An aspartate midway along one helix of the target places a negative charge beside leucines and glutamines. The target is a DUF465 domain-containing protein from Gammaproteobacteria, possibly just one domain of it, and the binder is a nanobody, numbered sequentially along its chain. All structures and binding outcomes here are computed, not measured.

Target: MLNENHAFILDFPELKLDIVQLNHDDPKFKADLQQYHQLDYDIRQLEISGSPIDDDSMHALKRQRMELKDVLHKQLIEHHEQIMH

Starting nanobody: QVQLVESGGGLVQAGGSLRLSCAASGRTYLIQAIGWFRQAQGKEREFVATIHLYIPKTYYTNSVKGRFTISRDDATNTVYLQMNSLKPEDTAIYYCAASRSVLPDKLRDPGGVNYWGQGTQVTVSS

In silico complex, binder last:
């Protein structure tokens, strides 16, 4: 399978240019995006291995992934609005 | 991004106790686990203990099990290492370490650490 960290970008196709630009220009956004993909990878690895953690812990990790996705999305919207002005 | 500040090191007699603190600040939501590594003179950094921030898991290296306890203050981003029954072989610089990964192999490996503290010296006299 491709070793690409583009799952986030597929959720927001209308903001693809914003994602590419912020990932290049904003070290904080880049770090947050890298963390989102790290967490997503780790959750997938735990699911593949039959998940050695309990359901409540897995739910907490998935919630954290969604919260980080929301943080990234807010940064994108702010960037997009700045460009439109 | 994330800053780690250790405190609580010092000189103690064998059989004594110390409590190390590691305060995390900055973008702490990036961190999945905080723990401790130590480095004795002339040796490589070795894993001591780690605690997950979002799931109820802790890990210890075998030589400290039953003597050291890692814990976290739920109200703050502060992790503690309570070191009891200290031995001269526990003498080292103790580094707070933070990882963005939840995977156990990453947490026990210095290469899996994303952020290091400055280190605090622990010296156990015989």
């Amino acid at each position: 399978m491709l070793n690409e960290n583009h799952a986030f970008i597929l959720d927001f196709p209308e903001l693809k240019l914003d994602i590419v630009q912020l990932n290049h220009d904003d070290p904080k956004f880049k770090a947050d995006l890298q963390q989102y993909h790290q967490l997503d990878y780790d959750i997938r690895q735990l699911e593949i291995s039959g998940s050695p953690i309990d359901d409540d812990s897995m739910h907490a990790l998935k919630r954290q992934r969604m919260e980080l996705k929301d943080v990234l999305h807010k940064q994108l919207i702010e960037h997009h609005e700045q460009i439109m002005h | 991004q994330v800053q780690l500040v250790e405190s609580g090191g010092g000189l103690v007699q064998a059989g004594g106790s110390l409590r190390l603190s590691c305060a995390a600040s900055g973008r702490t939501y990036l961190i999945q686990a905080i723990g401790w590594f130590r480095q004795a003179q002339g040796k490589e950094r070795e894993f001591v203990a780690t605690i997950h921030l979002y799931i109820p898991k802790t890990y210890y290296t075998n030589s400290v099990k039953g003597r050291f306890t890692i814990s976290r203050d739920d109200a703050t981003n502060t992790v503690y290492l309570q070191m009891n029954s200290l031995k001269p072989e526990d003498t080292a610089i103790y580094y707070c370490a933070a990882s963005r990964s939840v995977l156990p192999d990453k947490l026990r490996d210095p290469g899996g650490v994303n952020y290091w503290g400055q280190g605090t010296q622990v010296t156990v006299s015989s």

Every mutation is in the nanobody, and each mutant is built from and compared with the current lead, initially the starting design.

## Mutant 1

Problem: What follows from p.Tyr29Phe and p.Gln32Met in CDR1, with p.Ile55Glu and p.Thr58Ile in CDR2?

Solution: The set is predicted to be very damaging and is discarded. No reliable pose emerges. Phenylalanine lacks the hydroxyl for Tyr29's hydrogen bond to target Asp32, methionine poorly replaces Gln32's bond to target Gln64, and glutamate brings charge where Ile55 met target Leu61. Any of these could contribute.

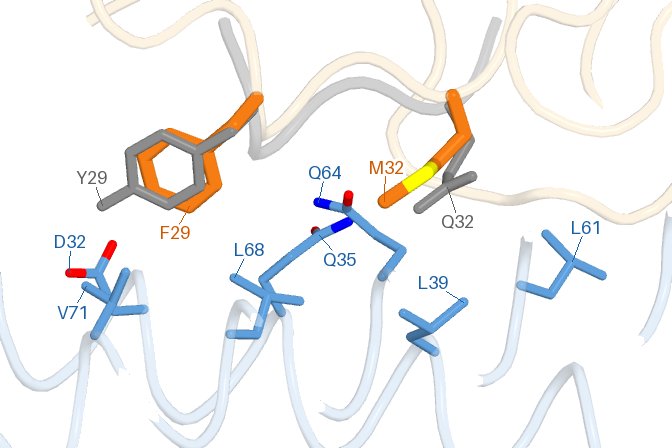
Mutations p.Tyr29Phe and p.Gln32Met near target Asp32 and Gln64, with old side chains gray, new ones orange and target residues blue. In every panel, a dashed line is a polar contact in that particular model; the discussion ignores those that don't recur across predictions.

## Mutant 2

Problem: How do p.Tyr29Arg, p.Tyr54Lys and, in CDR3, p.Ser99His fare?

Solution: They come out ahead in the prediction and become the current lead. Arg29 forms a salt bridge with target Asp32, while binder Arg27 loses its own. The new pairing plausibly helps, despite the like charge of target Lys28 nearby. Lys54 rests against target Gln64 as tyrosine did, and position 99 makes no lasting contact.

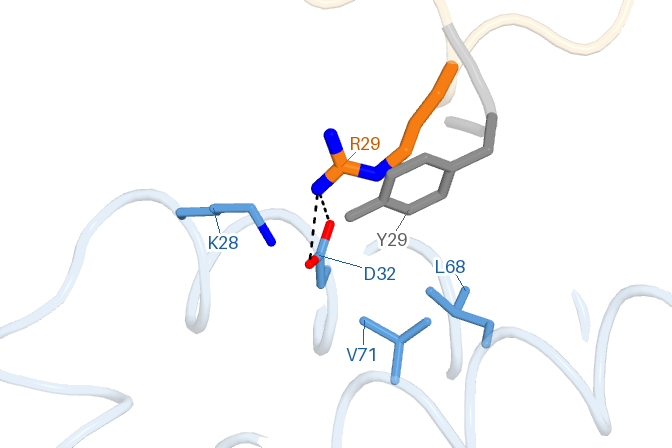
Mutation p.Tyr29Arg near target Lys28 and Asp32.

## Mutant 3

Problem: What is the effect of p.Arg29Trp, p.Leu30Thr and p.Ser101Arg?

Solution: The predicted effect is strongly negative, so the lead stands. The binder cannot be placed with confidence. Tryptophan cannot keep the salt bridge to target Asp32, threonine offers less surface to target Ala31 and Gln35, and arginine may be too long where Ser101 hydrogen-bonded to target Asp42.

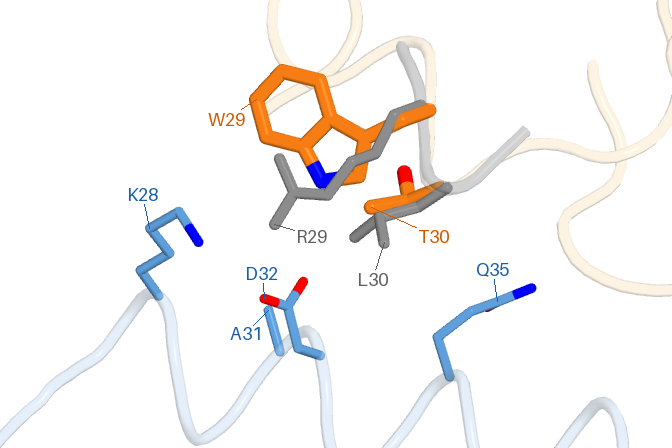
Mutations p.Arg29Trp and p.Leu30Thr, overlaid on the earlier pose, near target Asp32 and Gln35.

## Mutant 4

Problem: What happens with p.Arg29Tyr, p.Lys54Thr, p.Ser101Tyr and p.Leu103His?

Solution: This mutant falls far behind in the prediction and is dropped. Its pose is uncertain. Positions 29 and 54 lose their charge, while rings replace small Ser101 at target Asp42 and nonpolar Leu103 at target Gln45 and Leu46, possibly disturbing CDR3's fit.

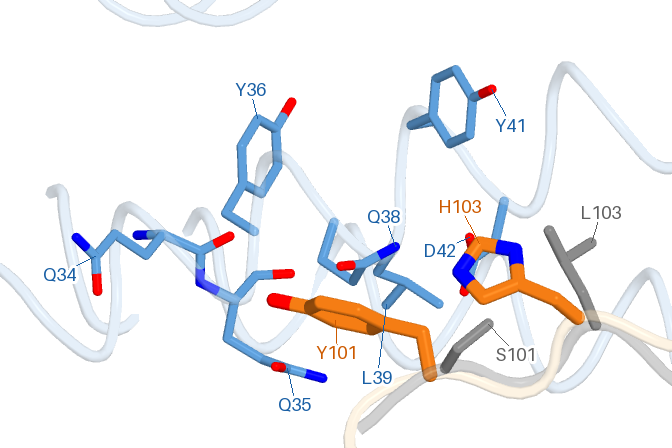
Mutations p.Leu103His and p.Ser101Tyr, overlaid on the earlier pose, near target Tyr41 and Asp42.

## Mutant 5

Problem: Where do p.Arg27Ile and p.Gln32Arg, both in CDR1, take the design?

Solution: The pair is predicted to be advantageous and becomes the current lead. Arg32 keeps glutamine's hydrogen bond to target Gln64, adds one to target Gln35 and lies against target Leu39, so its longer reach probably helps. Position 27 only grazes the target before and after. Binder Arg29 gains contacts with target Lys28, Ala31 and Gln35, while binder Leu30 leaves Gln35.

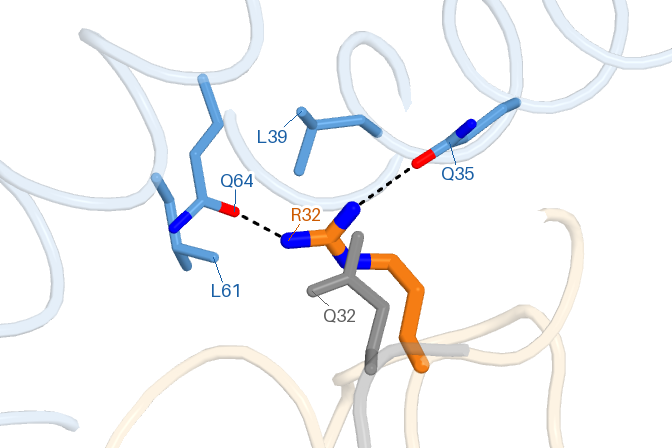
Mutation p.Gln32Arg among target Gln35, Leu39 and Gln64.

## Mutant 6

Problem: What do p.Ile31Leu, p.Ile34Met, p.Ile55Leu and p.Arg100Gln do together?

Solution: The predicted effect is positive, and this becomes the current lead. Leu55 touches target Ser57 as well as Leu61, whereas isoleucine in the previous lead reached only Leu61. Positions 31 and 34 have no stable target contact, and position 100 stays marginal. Leucine's shape may fit better, but its contribution is not isolated.

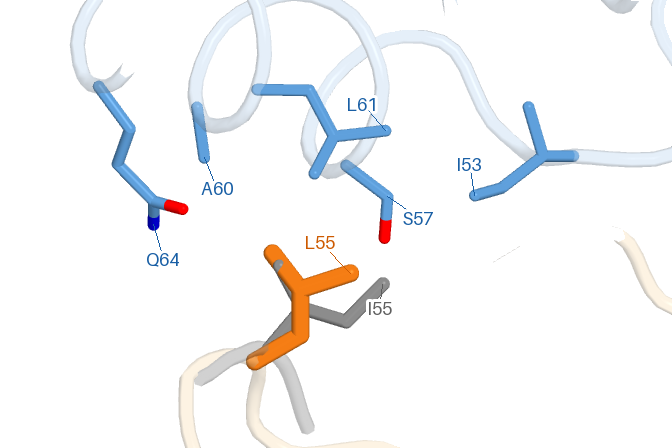
Mutation p.Ile55Leu beside target Ser57 and Leu61.

## Mutant 7

Problem: How does CDR2 respond to p.Lys54Arg and p.Lys57Ser?

Solution: The pair is predicted to be severely damaging and is not kept. Arg54 retains the backbone hydrogen bond to target Gln64 but loses lysine's bond to target Gln35, as does binder Arg32. Serine gives up binder Lys57's salt bridge to target Asp54. Both losses could matter.

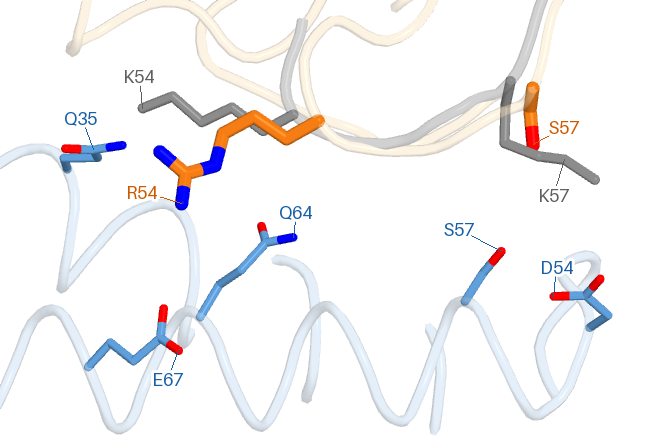
Mutations p.Lys54Arg and p.Lys57Ser near target Gln35, Asp54 and Gln64.

## Mutant 8

Problem: What results from p.Arg29Met, p.Arg32His and p.Leu55Met?

Solution: The mutant comes out well behind in the prediction, leaving the lead unchanged. Met29 keeps only a backbone hydrogen bond to target Gln35, forfeiting the salt bridge. The shorter His32 merely brushes target Gln35, Leu39 and Gln64. Met55 preserves leucine's contacts, which points to the lost arginines as the likelier cause.

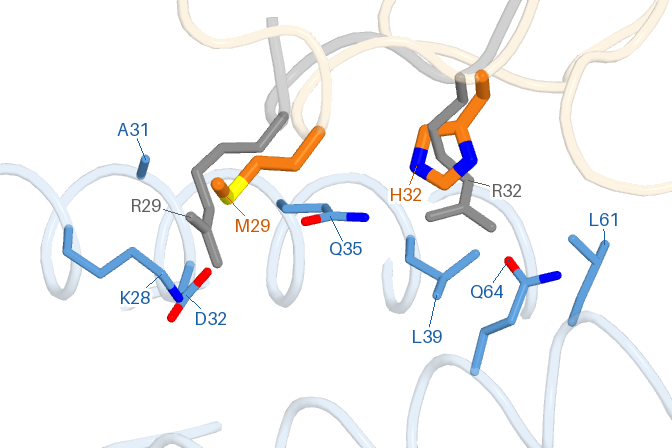
Mutations p.Arg29Met and p.Arg32His near target Asp32, Gln35 and Gln64.

## Mutant 9

Problem: What comes of p.Leu103Gln and p.Pro104Arg in CDR3?

Solution: The predicted effect is heavily negative, and both are discarded. No trustworthy complex forms. Glutamine puts a polar group where Leu103 covered target Asp42, Gln45 and Leu46. Pro104 only skimmed target Leu46 and Pro52, but its ring may have held the loop in shape.

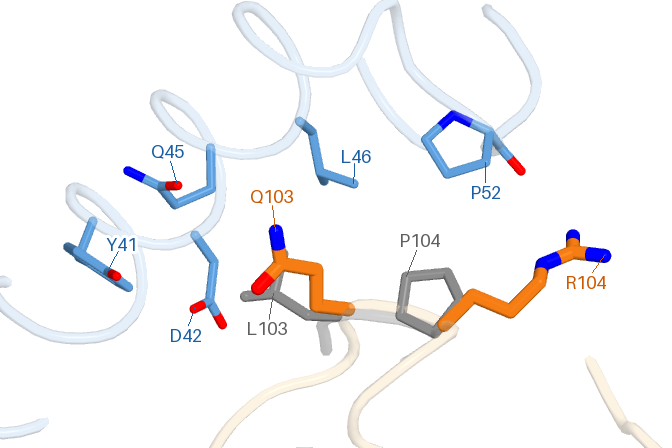
Mutations p.Leu103Gln and p.Pro104Arg, overlaid on the earlier pose, near target Leu46 and Pro52.

## Mutant 10

Problem: How do p.Arg32Lys, p.Leu55Thr, p.Ser101Thr and p.Leu103Phe compare with the current lead?

Solution: They trail it badly in the prediction and are dropped. Without a dependable pose, the cause is open. Lysine may not span target Gln35 and Gln64 as arginine did, Thr55 offers target Leu61 less nonpolar surface, and Thr101 and Phe103 add bulk near target Asp42.

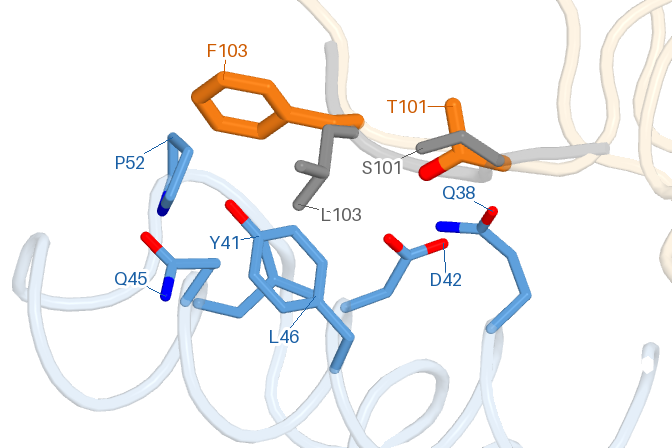
Mutations p.Leu103Phe and p.Ser101Thr, overlaid on the earlier pose, near target Asp42 and Leu46.

## Mutant 11

Problem: What changes with p.Arg29Tyr, p.Gln100His and p.Val102Phe?

Solution: These are predicted to be highly damaging, so the lead stays. The placement becomes unreliable. Tyr29 cannot form a salt bridge, and phenylalanine may overfill the space where Val102 sat against target Asp42 and Leu61. Gln100 had little contact to lose.

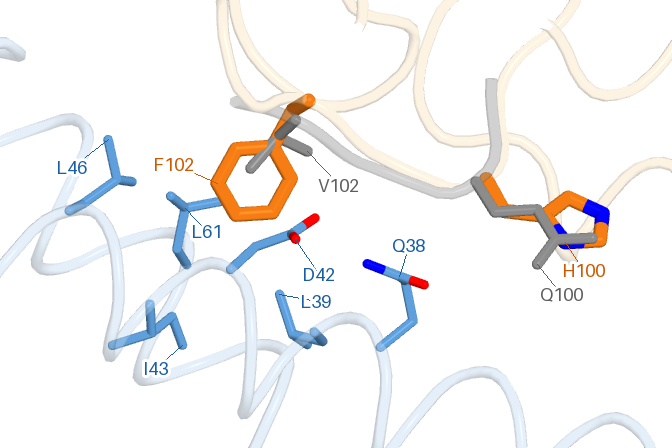
Mutations p.Val102Phe and p.Gln100His near target Gln38, Asp42 and Leu61.

## Mutant 12

Problem: What is the outcome of p.Leu30Lys, p.Leu55Thr and p.Ser101Tyr?

Solution: The prediction puts this mutant far behind, and it is set aside. It finds no convincing pose. The leucines that met target Ala31 and Gln34, and target Ser57 and Leu61, give way to polar residues, while tyrosine may crowd serine's place at target Asp42.

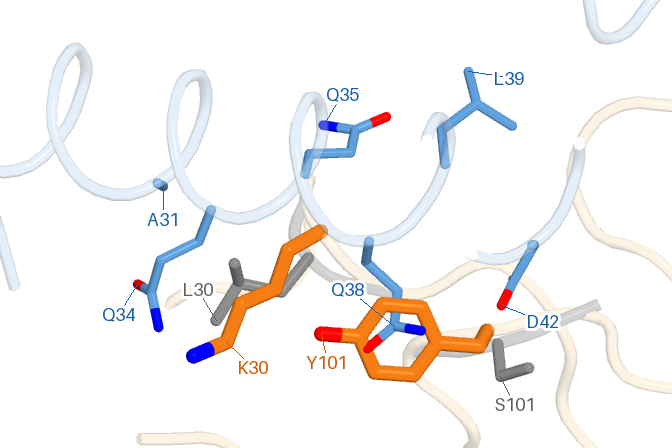
Mutations p.Ser101Tyr and p.Leu30Lys, overlaid on the earlier pose, near target Ala31, Gln34 and Asp42.

## Mutant 13

Problem: What do p.Ile27Phe, p.Arg29Ala, p.Leu55Tyr and p.Leu103Arg bring?

Solution: Their predicted effect is sharply negative, and none is retained. The binding geometry is unresolved. Alanine removes the charge facing target Asp32, and positions 27 and 55 grow bulkier. Arg103 might seem a partner for target Asp42, but it replaces a nonpolar contact with target Leu46.

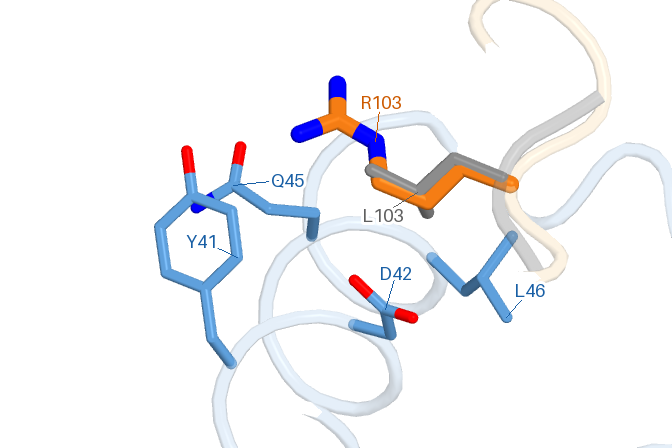
Mutation p.Leu103Arg, overlaid on the earlier pose, near target Asp42, Gln45 and Leu46.

## Mutant 14

Problem: How does the design take p.Leu55Ile, p.Ser101Arg and p.Leu103Ile?

Solution: The combination is predicted to be very damaging and is rejected. Its pose is doubtful. Isoleucine branches closer to the backbone than leucine, which could alter the fit at target Leu61 and Leu46. Since earlier leads carried Ile55, suspicion falls more on CDR3, where Arg101 replaces the serine bonded to target Asp42.

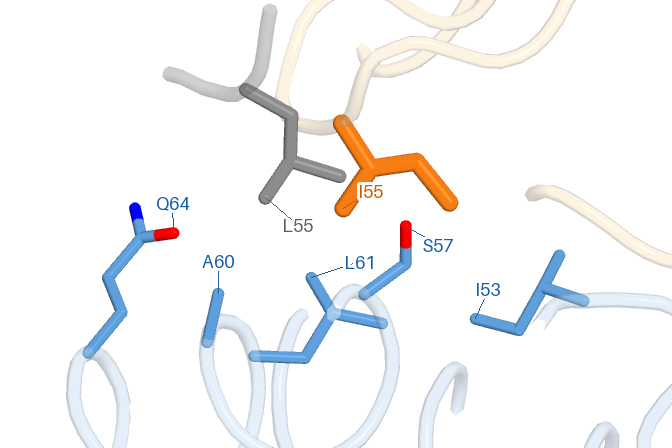
Mutation p.Leu55Ile beside target Ser57 and Leu61.

## Mutant 15

Problem: What follows from p.Arg29Tyr, p.Leu31Ile, p.Arg32Gln and p.Leu55Ile?

Solution: These returns to the starting residues come out far behind in the prediction, and the lead holds. Tyr29 swaps the salt bridge with target Asp32 for a hydrogen bond, Gln32 reaches only target Gln64, and Ile55 loses target Ser57. Binder Lys54 also loses its hydrogen bonds, suggesting that CDR1 and CDR2 support each other.

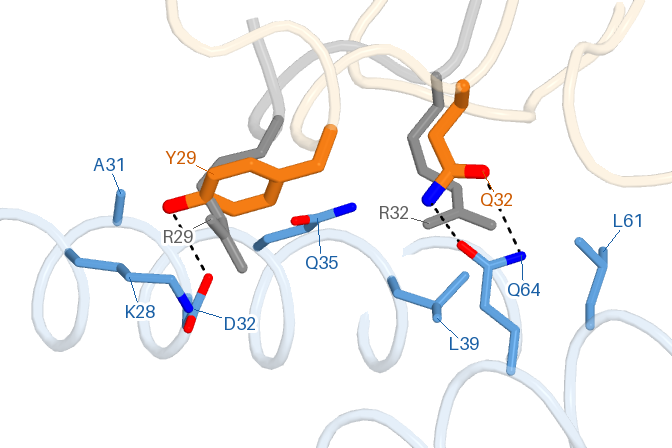
Mutations p.Arg29Tyr and p.Arg32Gln near target Asp32, Gln35 and Gln64.

## Mutant 16

Problem: How do p.Ile27Ser, p.Arg29Tyr, p.Leu30Phe and p.Ser101Ala perform?

Solution: The predicted effect is strongly negative, so they are not carried forward. No pose is credible. Position 29 again loses its charge, and Phe30 adds bulk by target Ala31. Alanine is small but lacks serine's hydroxyl for target Asp42, so size may not be all that matters there.

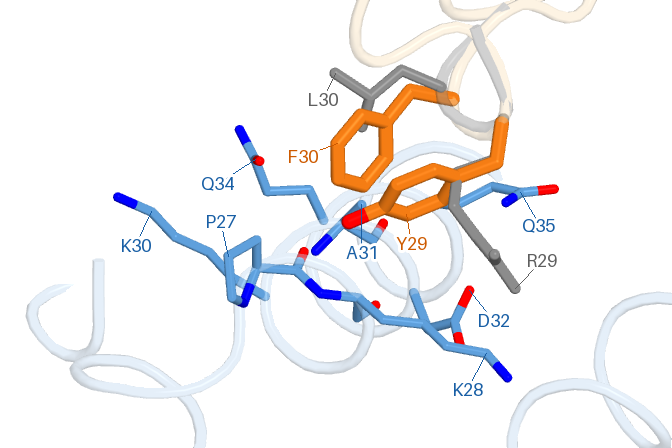
Mutations p.Arg29Tyr and p.Leu30Phe, overlaid on the earlier pose, near target Ala31, Asp32 and Gln34.

## Mutant 17

Problem: What happens with p.Arg29Lys, p.Leu30His, p.Lys54Ala and p.Gln100Arg?

Solution: The mutant lands well behind in the prediction and is dropped. Lys29 keeps the salt bridge but loses arginine's other contacts with target Lys28, Ala31 and Gln35. His30 shifts to target Gln35, Ala54 loses lysine's hydrogen bonds, and position 100 remains peripheral. Binder Lys57 also parts from target Asp54. Keeping the charge at position 29 apparently cannot offset these losses.

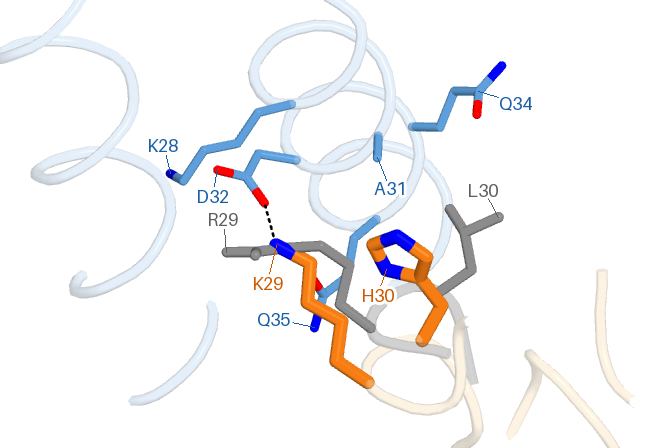
Mutations p.Arg29Lys and p.Leu30His near target Lys28, Asp32 and Gln35.

## The resulting design

The best design is mutant 6, which also carries the mutations of mutants 2 and 5. It comes out far ahead of the start in the prediction, with a moderately confident interface.

Final nanobody: QVQLVESGGGLVQAGGSLRLSCAASGITRLLRAMGWFRQAQGKEREFVATIHLKLPKTYYTNSVKGRFTISRDDATNTVYLQMNSLKPEDTAIYYCAAHQSVLPDKLRDPGGVNYWGQGTQVTVSS

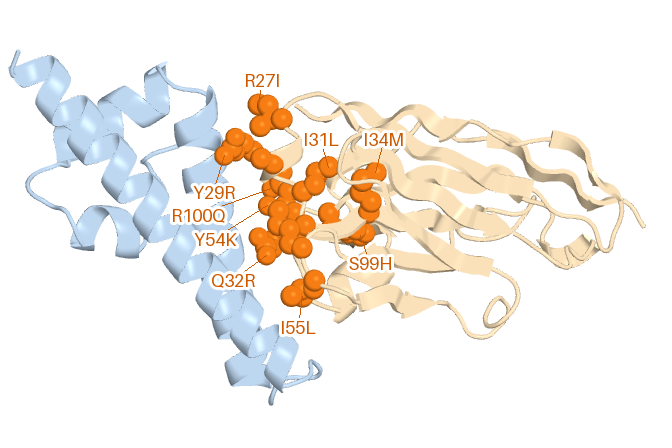
The final complex, with the target pale blue, the binder pale orange and side chains that differ from the start as orange spheres.

## What this target wants

The predictions favor long, positive side chains at the target's acids and glutamines: binder Arg29 at target Asp32, binder Lys57 at target Asp54, and binder Arg32 and Lys54 between target Gln35 and Gln64. They favor medium-sized nonpolar residues alongside, with binder Leu30 at target Ala31, Leu55 and Val102 at target Leu61, and Leu103 at target Leu46.

Target Asp42, the aspartate midway along the helix, is met by hydrogen bonds from binder Ser101 and the backbone of Val102. Every mutant that alters binder positions 101 to 103 loses a reliable pose, even those offering arginine to this acid.

The predictions therefore argue against disturbing that CDR3 stretch, removing the basic residues, or replacing the interface leucines with polar or aromatic ones. Because mutations always came in groups, each single-position preference remains an inference.